User: The target is a nonstructural protein, or possibly one domain of it: MIHYQFSIYDSKAGAYLPPFILPREEMAIRTFGDCINATDHQFSLHPEDYTLFRLGTWDDETARFTPEANGPHPVGNGVEFIRHQSPDYDHAAETSQDPKLETFSHEPSVLTSATGSNSTE
The starting design is a 93-residue minibinder: SIYYLARKLPDDVQVDAIPVQLQYQSYVQKNGPGIDYKELDRVVEKAIEKMAKKHLPGDKYLKAFNIFVKVLKETRDFDKAWSEVLKYMIKLQ

Predicted starting complex, target first:
Amino acid sequence: MIHYQFSIYDSKAGAYLPPFILPREEMAIRTFGDCINATDHQFSLHPEDYTLFRLGTWDDETARFTPEANGPHPVGNGVEFIRHQSPDYDHAAETSQDPKLETFSHEPSVLTSATGSNSTE
Amino acid sequence: SIYYLARKLPDDVQVDAIPVQLQYQSYVQKNGPGIDYKELDRVVEKAIEKMAKKHLPGDKYLKAFNIFVKVLKETRDFDKAWSEVLKYMIKLQ
Repeated sequence: MIHYQFSIYDSKAGAYLPPFILPREEMAIRTFGDCINATDHQFSLHPEDYTLFRLGTWDDETARFTPEANGPHPVGNGVEFIRHQSPDYDHAAETSQDPKLETFSHEPSVLTSATGSNSTE
Repeated sequence: SIYYLARKLPDDVQVDAIPVQLQYQSYVQKNGPGIDYKELDRVVEKAIEKMAKKHLPGDKYLKAFNIFVKVLKETRDFDKAWSEVLKYMIKLQ
């Protein structure tokens, strides 16, 4: 069977983390995205520092690794994996009122109000 | 080794198992020779508890967590402790 080998580049360390293997790229995208969006993961503190790379394929019957033709392929930087929930949980005023209540929060982070849809409001 | 064990689990469990390993590896790389083993244990135990609670019912997640803590304290070998958790989860399938 063919598997995919991945790694995370940490630009502050100037190094790649040890590689990991998954059967499909969408699984690596999901796992990296979960790390970036976790409240308690090292990657979520500074998403811009971490980049997901696909290194190549690995055949579990022959132990043969085939590298990407042009070297490590950047799948994406951590910033690209940030999940923007428009309605409810990304609006600080909605989850935790500032010292002033909801009426005073007109100005904060939302482009408009916390209506749950990204509108011009 | 660890990835061989993880791939015997459902895709959703495999996806959630990798963040635990990345958390450990990132912590070790960031702190180098100045590792605070009490803090490392706490960070990793929190990650394992979260993963096990998501994929294991009731007492099963507590057992997986206790396996990790016991093996880690006895051996100071993260890979061994993590492998024992994965083996336990595979047996439950």
How does it sit on the target?

Model: All structures and binding effects here are computed, so read them as predictions rather than measurements. The binder's second helix makes most of the contacts. Its V15, I18 and P19 gather around target T31, while its L22 rests against the hydrophobic target residues I8, F20 and F43. Binder D11 and D12 form salt bridges with target R24 and R30, respectively, and binder Q23 hydrogen-bonds to the target backbone at D40 and Q42. From the flanking helices, binder Y3 lies against target I21, and binder K50 pairs with target D40.

User: What does Q29L do in the binder's second helix?

Model: It is predicted to be neutral. Glutamine lies against target A13 and L17; leucine keeps both and adds A15. The pose shifts and binder Y3 reaches target H3, but the extra contacts bring no clear benefit, so Q29 stays.

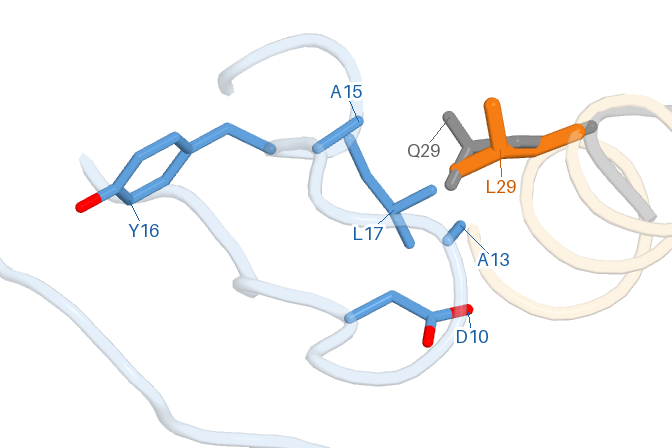
Q29L near target A13, A15 and L17, with the old side chain gray, the new one orange and target residues blue. Each close-up shows one of several predicted models, with close polar atoms joined by dashes; the text counts only contacts that most of the models share.

User: And K46V, in the third helix?

Model: Predicted affinity is about unchanged. Lysine and valine both only graze target D40, so although the pose moves, there is probably little to lose. K46 is retained.

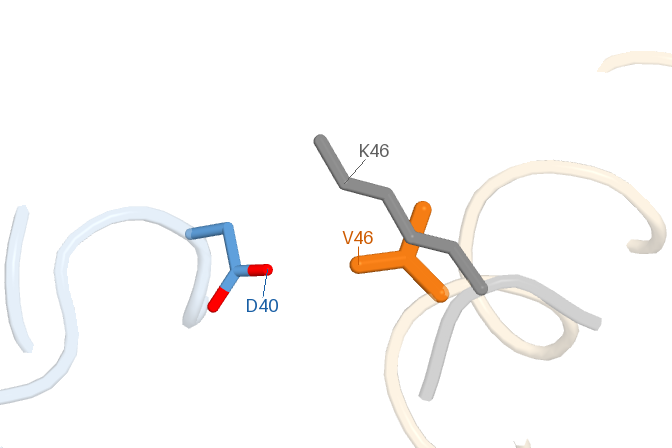
K46V beside target D40.

User: What about Q29H?

Model: The calculation disfavors it. Histidine touches target A13 and L17 as glutamine does, and the shifted pose brings binder Y3 against target H3. These contacts do not explain the loss, though a rigid ring may fit less comfortably than glutamine or leucine.

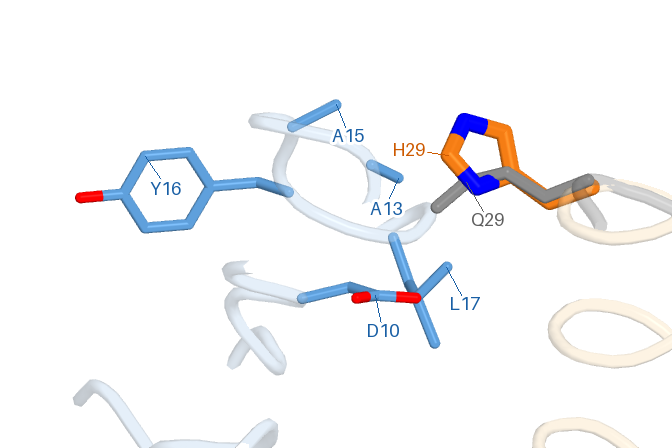
Q29H with target A13, A15 and L17.

User: How does I18V fare in the second helix?

Model: It makes no clear difference to predicted binding. Valine still meets target F20 and T31, suggesting that isoleucine's extra carbon is dispensable. The starting design remains the best design so far.

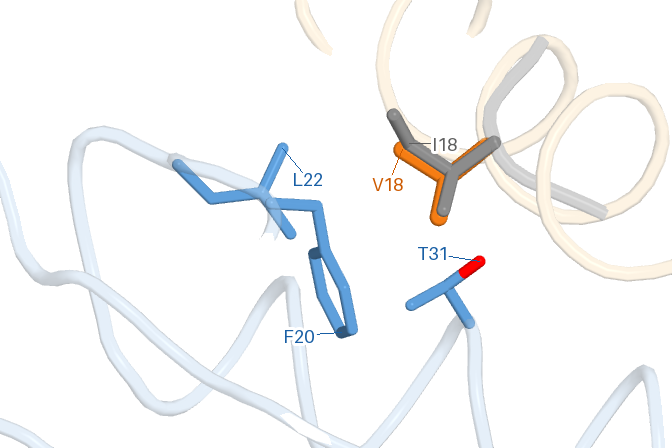
I18V next to target F20, L22 and T31.

User: What happens with K30R, farther along that helix?

Model: Predicted affinity increases. Lysine only brushes target Q42 and Y50. In a shifted pose, arginine forms salt bridges with target D10 and D49, hydrogen-bonds to Y50 and lies against K12. Binder S26 also gains target L17. The charge is unchanged, so the benefit likely comes from arginine's reach and its broad guanidinium group, which can engage several partners at once. This becomes the best design so far.

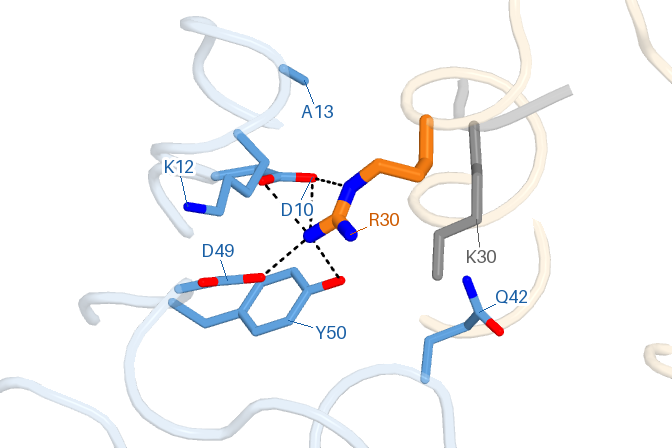
K30R among target D10, K12, D49 and Y50.

User: With that arginine in place, what does Y3L do in the first helix?

Model: The predicted effect is neutral. Tyrosine rests on target I21, and leucine touches both I21 and F20. An aromatic ring seems unnecessary here, but with no gain, Y3 stays.

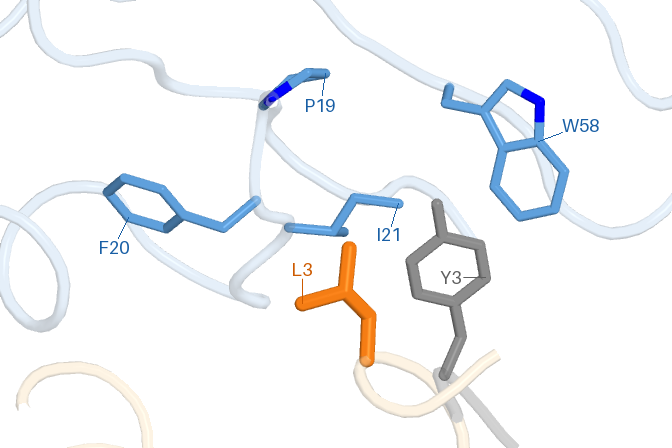
Y3L near target F20, I21 and W58.

User: And Y4F, next door?

Model: The design is predicted to bind about as well as before. Tyrosine scarcely reaches target W58, whereas phenylalanine settles against it as the pose shifts, and binder R30 sits closer against target D10. The added aromatic contact brings no evident advantage, and Y4 is kept.

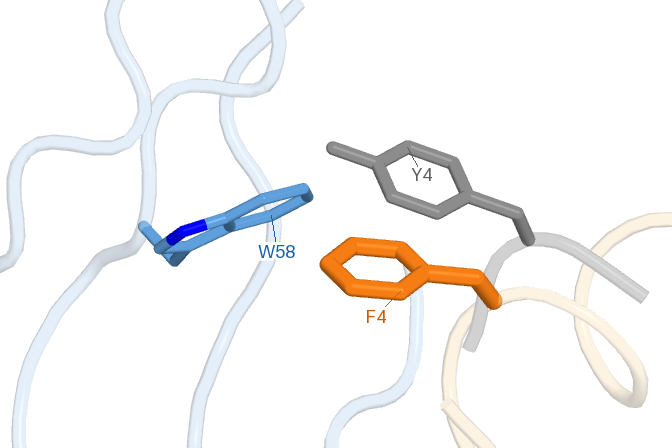
Y4F beside target W58, with the old binder superimposed on the new pose.

User: What about R30I in the binder?

Model: It is predicted to destabilize the complex greatly. The salt bridges to target D10 and D49, the hydrogen bond to Y50 and the K12 contact all disappear. Isoleucine, short and uncharged, only skims D10, Q42 and Y50. This supports the idea that the acidic patch needs a long, positively charged partner.

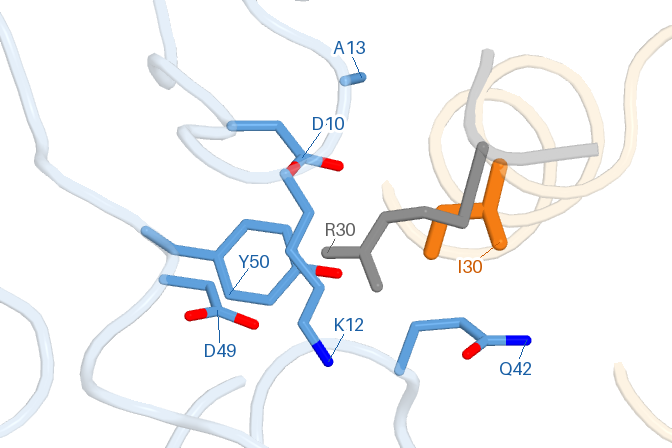
R30I with target D10, K12, D49 and Y50.

User: How does L22I fare, in the middle of the binder's second helix?

Model: Predicted affinity decreases sharply. Leucine contacts target F20 and F43 in this design, and isoleucine touches those plus I8. Binder Y27 gains a backbone hydrogen bond to target Q42, while binder S26 loses its contact there. That hardly accounts for so large a drop. Isoleucine branches next to the backbone, which may suit the helix or the pocket less well.

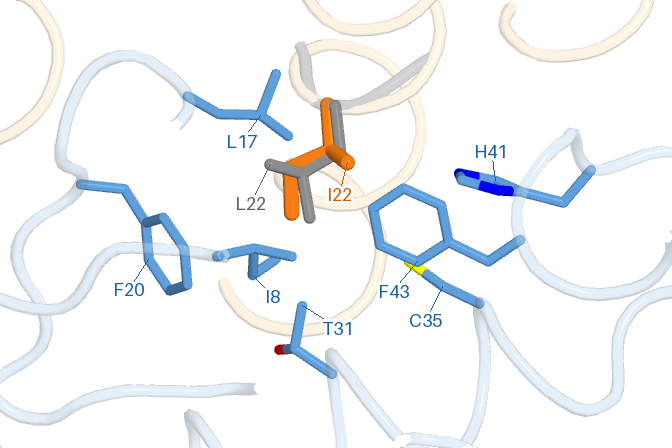
Binder L22I among target I8, F20 and F43.

User: And L22K at the same position?

Model: It is predicted to be strongly deleterious. No reliable pose emerges, so lysine's contacts cannot be described. A plausible cause is the cost of burying a charge where leucine meets target F20 and F43. The K30R design remains the best design so far.

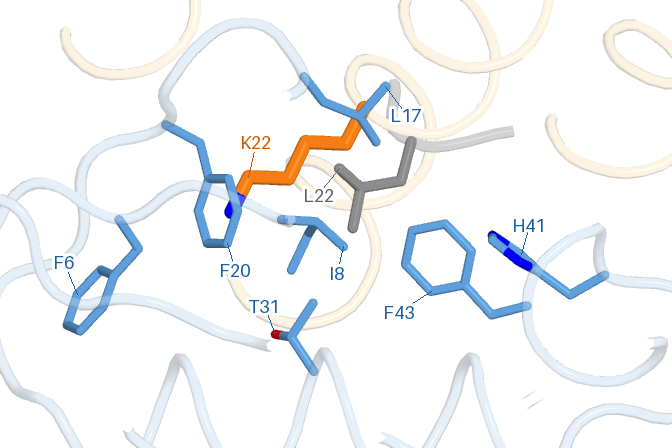
Binder L22K near target I8, F20 and F43, with the variant superimposed on the earlier design's pose.

User: What does P19A do, one helical turn earlier?

Model: The calculation strongly favors it. Proline lies against target T31 and C35; alanine gives up both but keeps the backbone hydrogen bond to H41. As the pose shifts, binder Q14 reaches target L22 and binder S26 hydrogen-bonds to target Y50. Binder V15 loses its backbone hydrogen bond to target T31, and binder K54 moves away from the like-charged target R30.

Proline lacks the amide hydrogen that a regular helix uses, so alanine may let the helix form and seat better. P19A joins K30R in the best design so far.

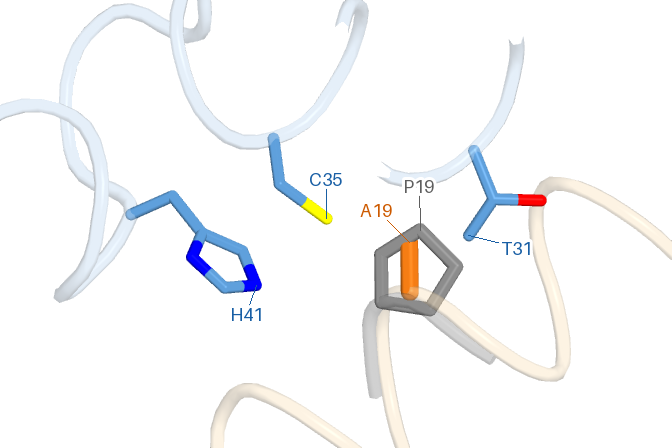
P19A beside target T31, C35 and H41.

User: From there, what is the effect of Q23R in the second helix?

Model: Predicted affinity holds roughly level. Glutamine hydrogen-bonds to the target backbone at D40 and Q42; arginine uses T39 and D40 instead, still resting against H41. The pose shifts, with binder L22 gaining target C35 and binder S26 losing target L17, among other changes. The exchanges appear to cancel, and Q23 stays.

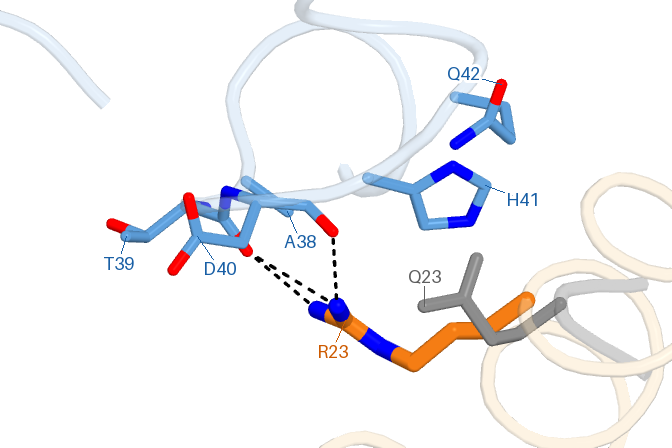
Q23R along target T39, D40, H41 and Q42.

User: What about S26M, one turn onward?

Model: The design is predicted to bind far worse. Serine fits against target L17, Q42 and F43 and hydrogen-bonds to Y50. Methionine touches all of them but cannot make that bond. The pose moves, and despite some new contacts elsewhere, binder A19 and Q23 lose their backbone hydrogen bonds to target H41. The site probably has too little room for methionine.

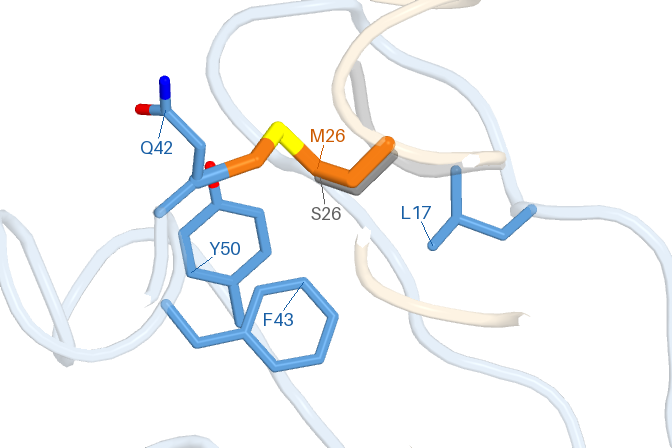
S26M among target L17, Q42, F43 and Y50.

User: What does binder L22I do now that A19 is present?

Model: It is disfavored by the calculation, though less severely than before. Both side chains contact target I8, F20 and F43, but binder Q14 loses target L22, and hydrogen bonds from binder A19 to target H41 and binder Q23 to target D40 disappear. Leucine's shape may help seat the surrounding helix, and it is kept.

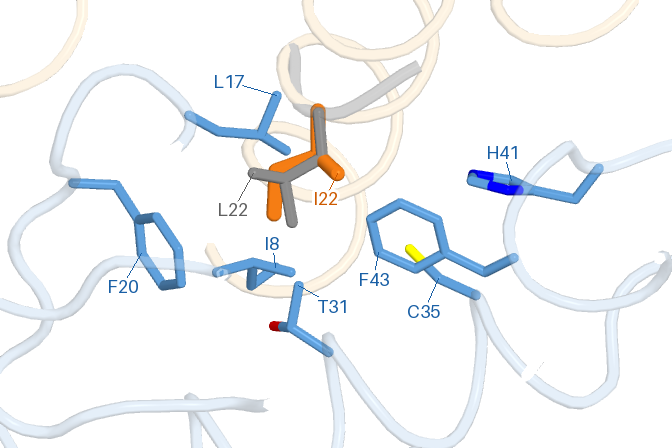
Binder L22I in the A19 design, with target I8, F20, F43 and H41.

User: And R7Q, in the first helix?

Model: This substitution is predicted to be neutral. Arginine lies against target H3 and hydrogen-bonds to it, while glutamine keeps only the bond. The positive charge seems inessential here, but the step is not carried forward.

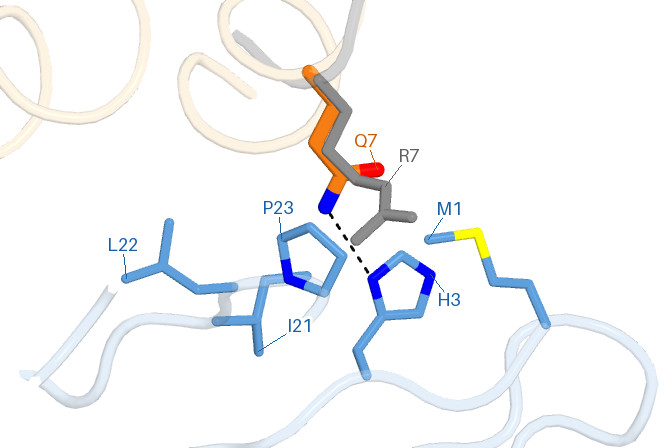
R7Q near target M1, H3 and I21.

User: How does D16E fare in the second helix?

Model: Predicted affinity decreases. Aspartate sits near the like-charged target D34, whereas glutamate has no persistent target contact. Easing that repulsion might be expected to help, so the contacts leave this result unexplained. D16 stays.

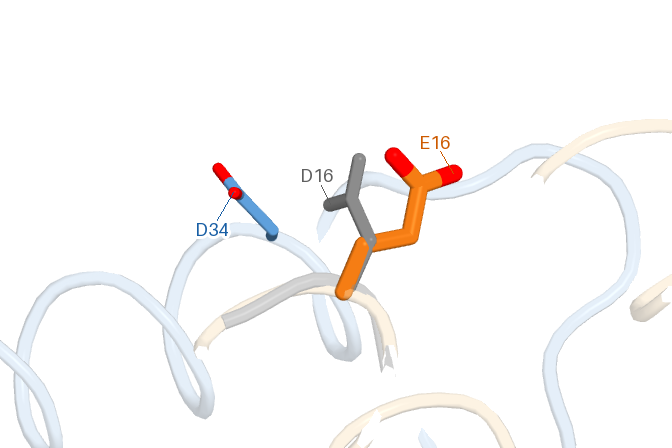
D16E beside target D34.

User: What happens with Q23Y?

Model: It is predicted to destabilize the complex. Tyrosine keeps the contacts with target H41 but loses glutamine's hydrogen bonds to the D40 and Q42 backbone. Binder S26 also loses its bond to target Y50, and gains such as binder Y3 on target W58 apparently do not compensate. Since arginine is tolerated, this position seems to need a flexible hydrogen-bond donor.

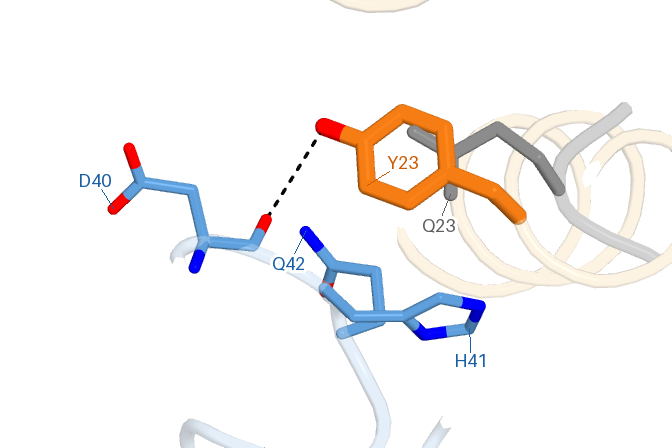
Q23Y along target D40, H41 and Q42.

User: Which design is best overall?

Model: The design carrying K30R and P19A, which has a confidently modeled interface and is predicted to bind far better than the start: SIYYLARKLPDDVQVDAIAVQLQYQSYVQRNGPGIDYKELDRVVEKAIEKMAKKHLPGDKYLKAFNIFVKVLKETRDFDKAWSEVLKYMIKLQ

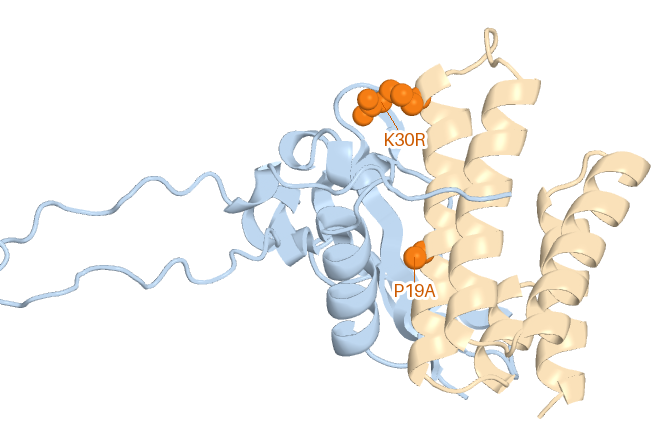
The whole final complex, with the target pale blue, the binder pale orange and side chains that differ from the start as orange spheres.

User: What does this target want from a binder?

Model: The predictions favor an interface carried by the second helix. They prefer alanine to proline at binder position 19, and leucine at 22 against target I8, F20 and F43. Position 23 suits a flexible donor such as glutamine or arginine that reaches the target backbone around D40. Position 26 favors a small polar serine beside target Y50, and position 30 an arginine spanning target D10 and D49.

Binder positions 3, 4, 7, 18 and 46 tolerate the substitutions tried, and 29 accepts leucine, so extra hydrophobic contact alone does not appear to raise predicted affinity. The calculations advise against isoleucine or lysine at 22, methionine at 26 and isoleucine at 30 most strongly, and also against tyrosine at 23, histidine at 29 and glutamate at 16.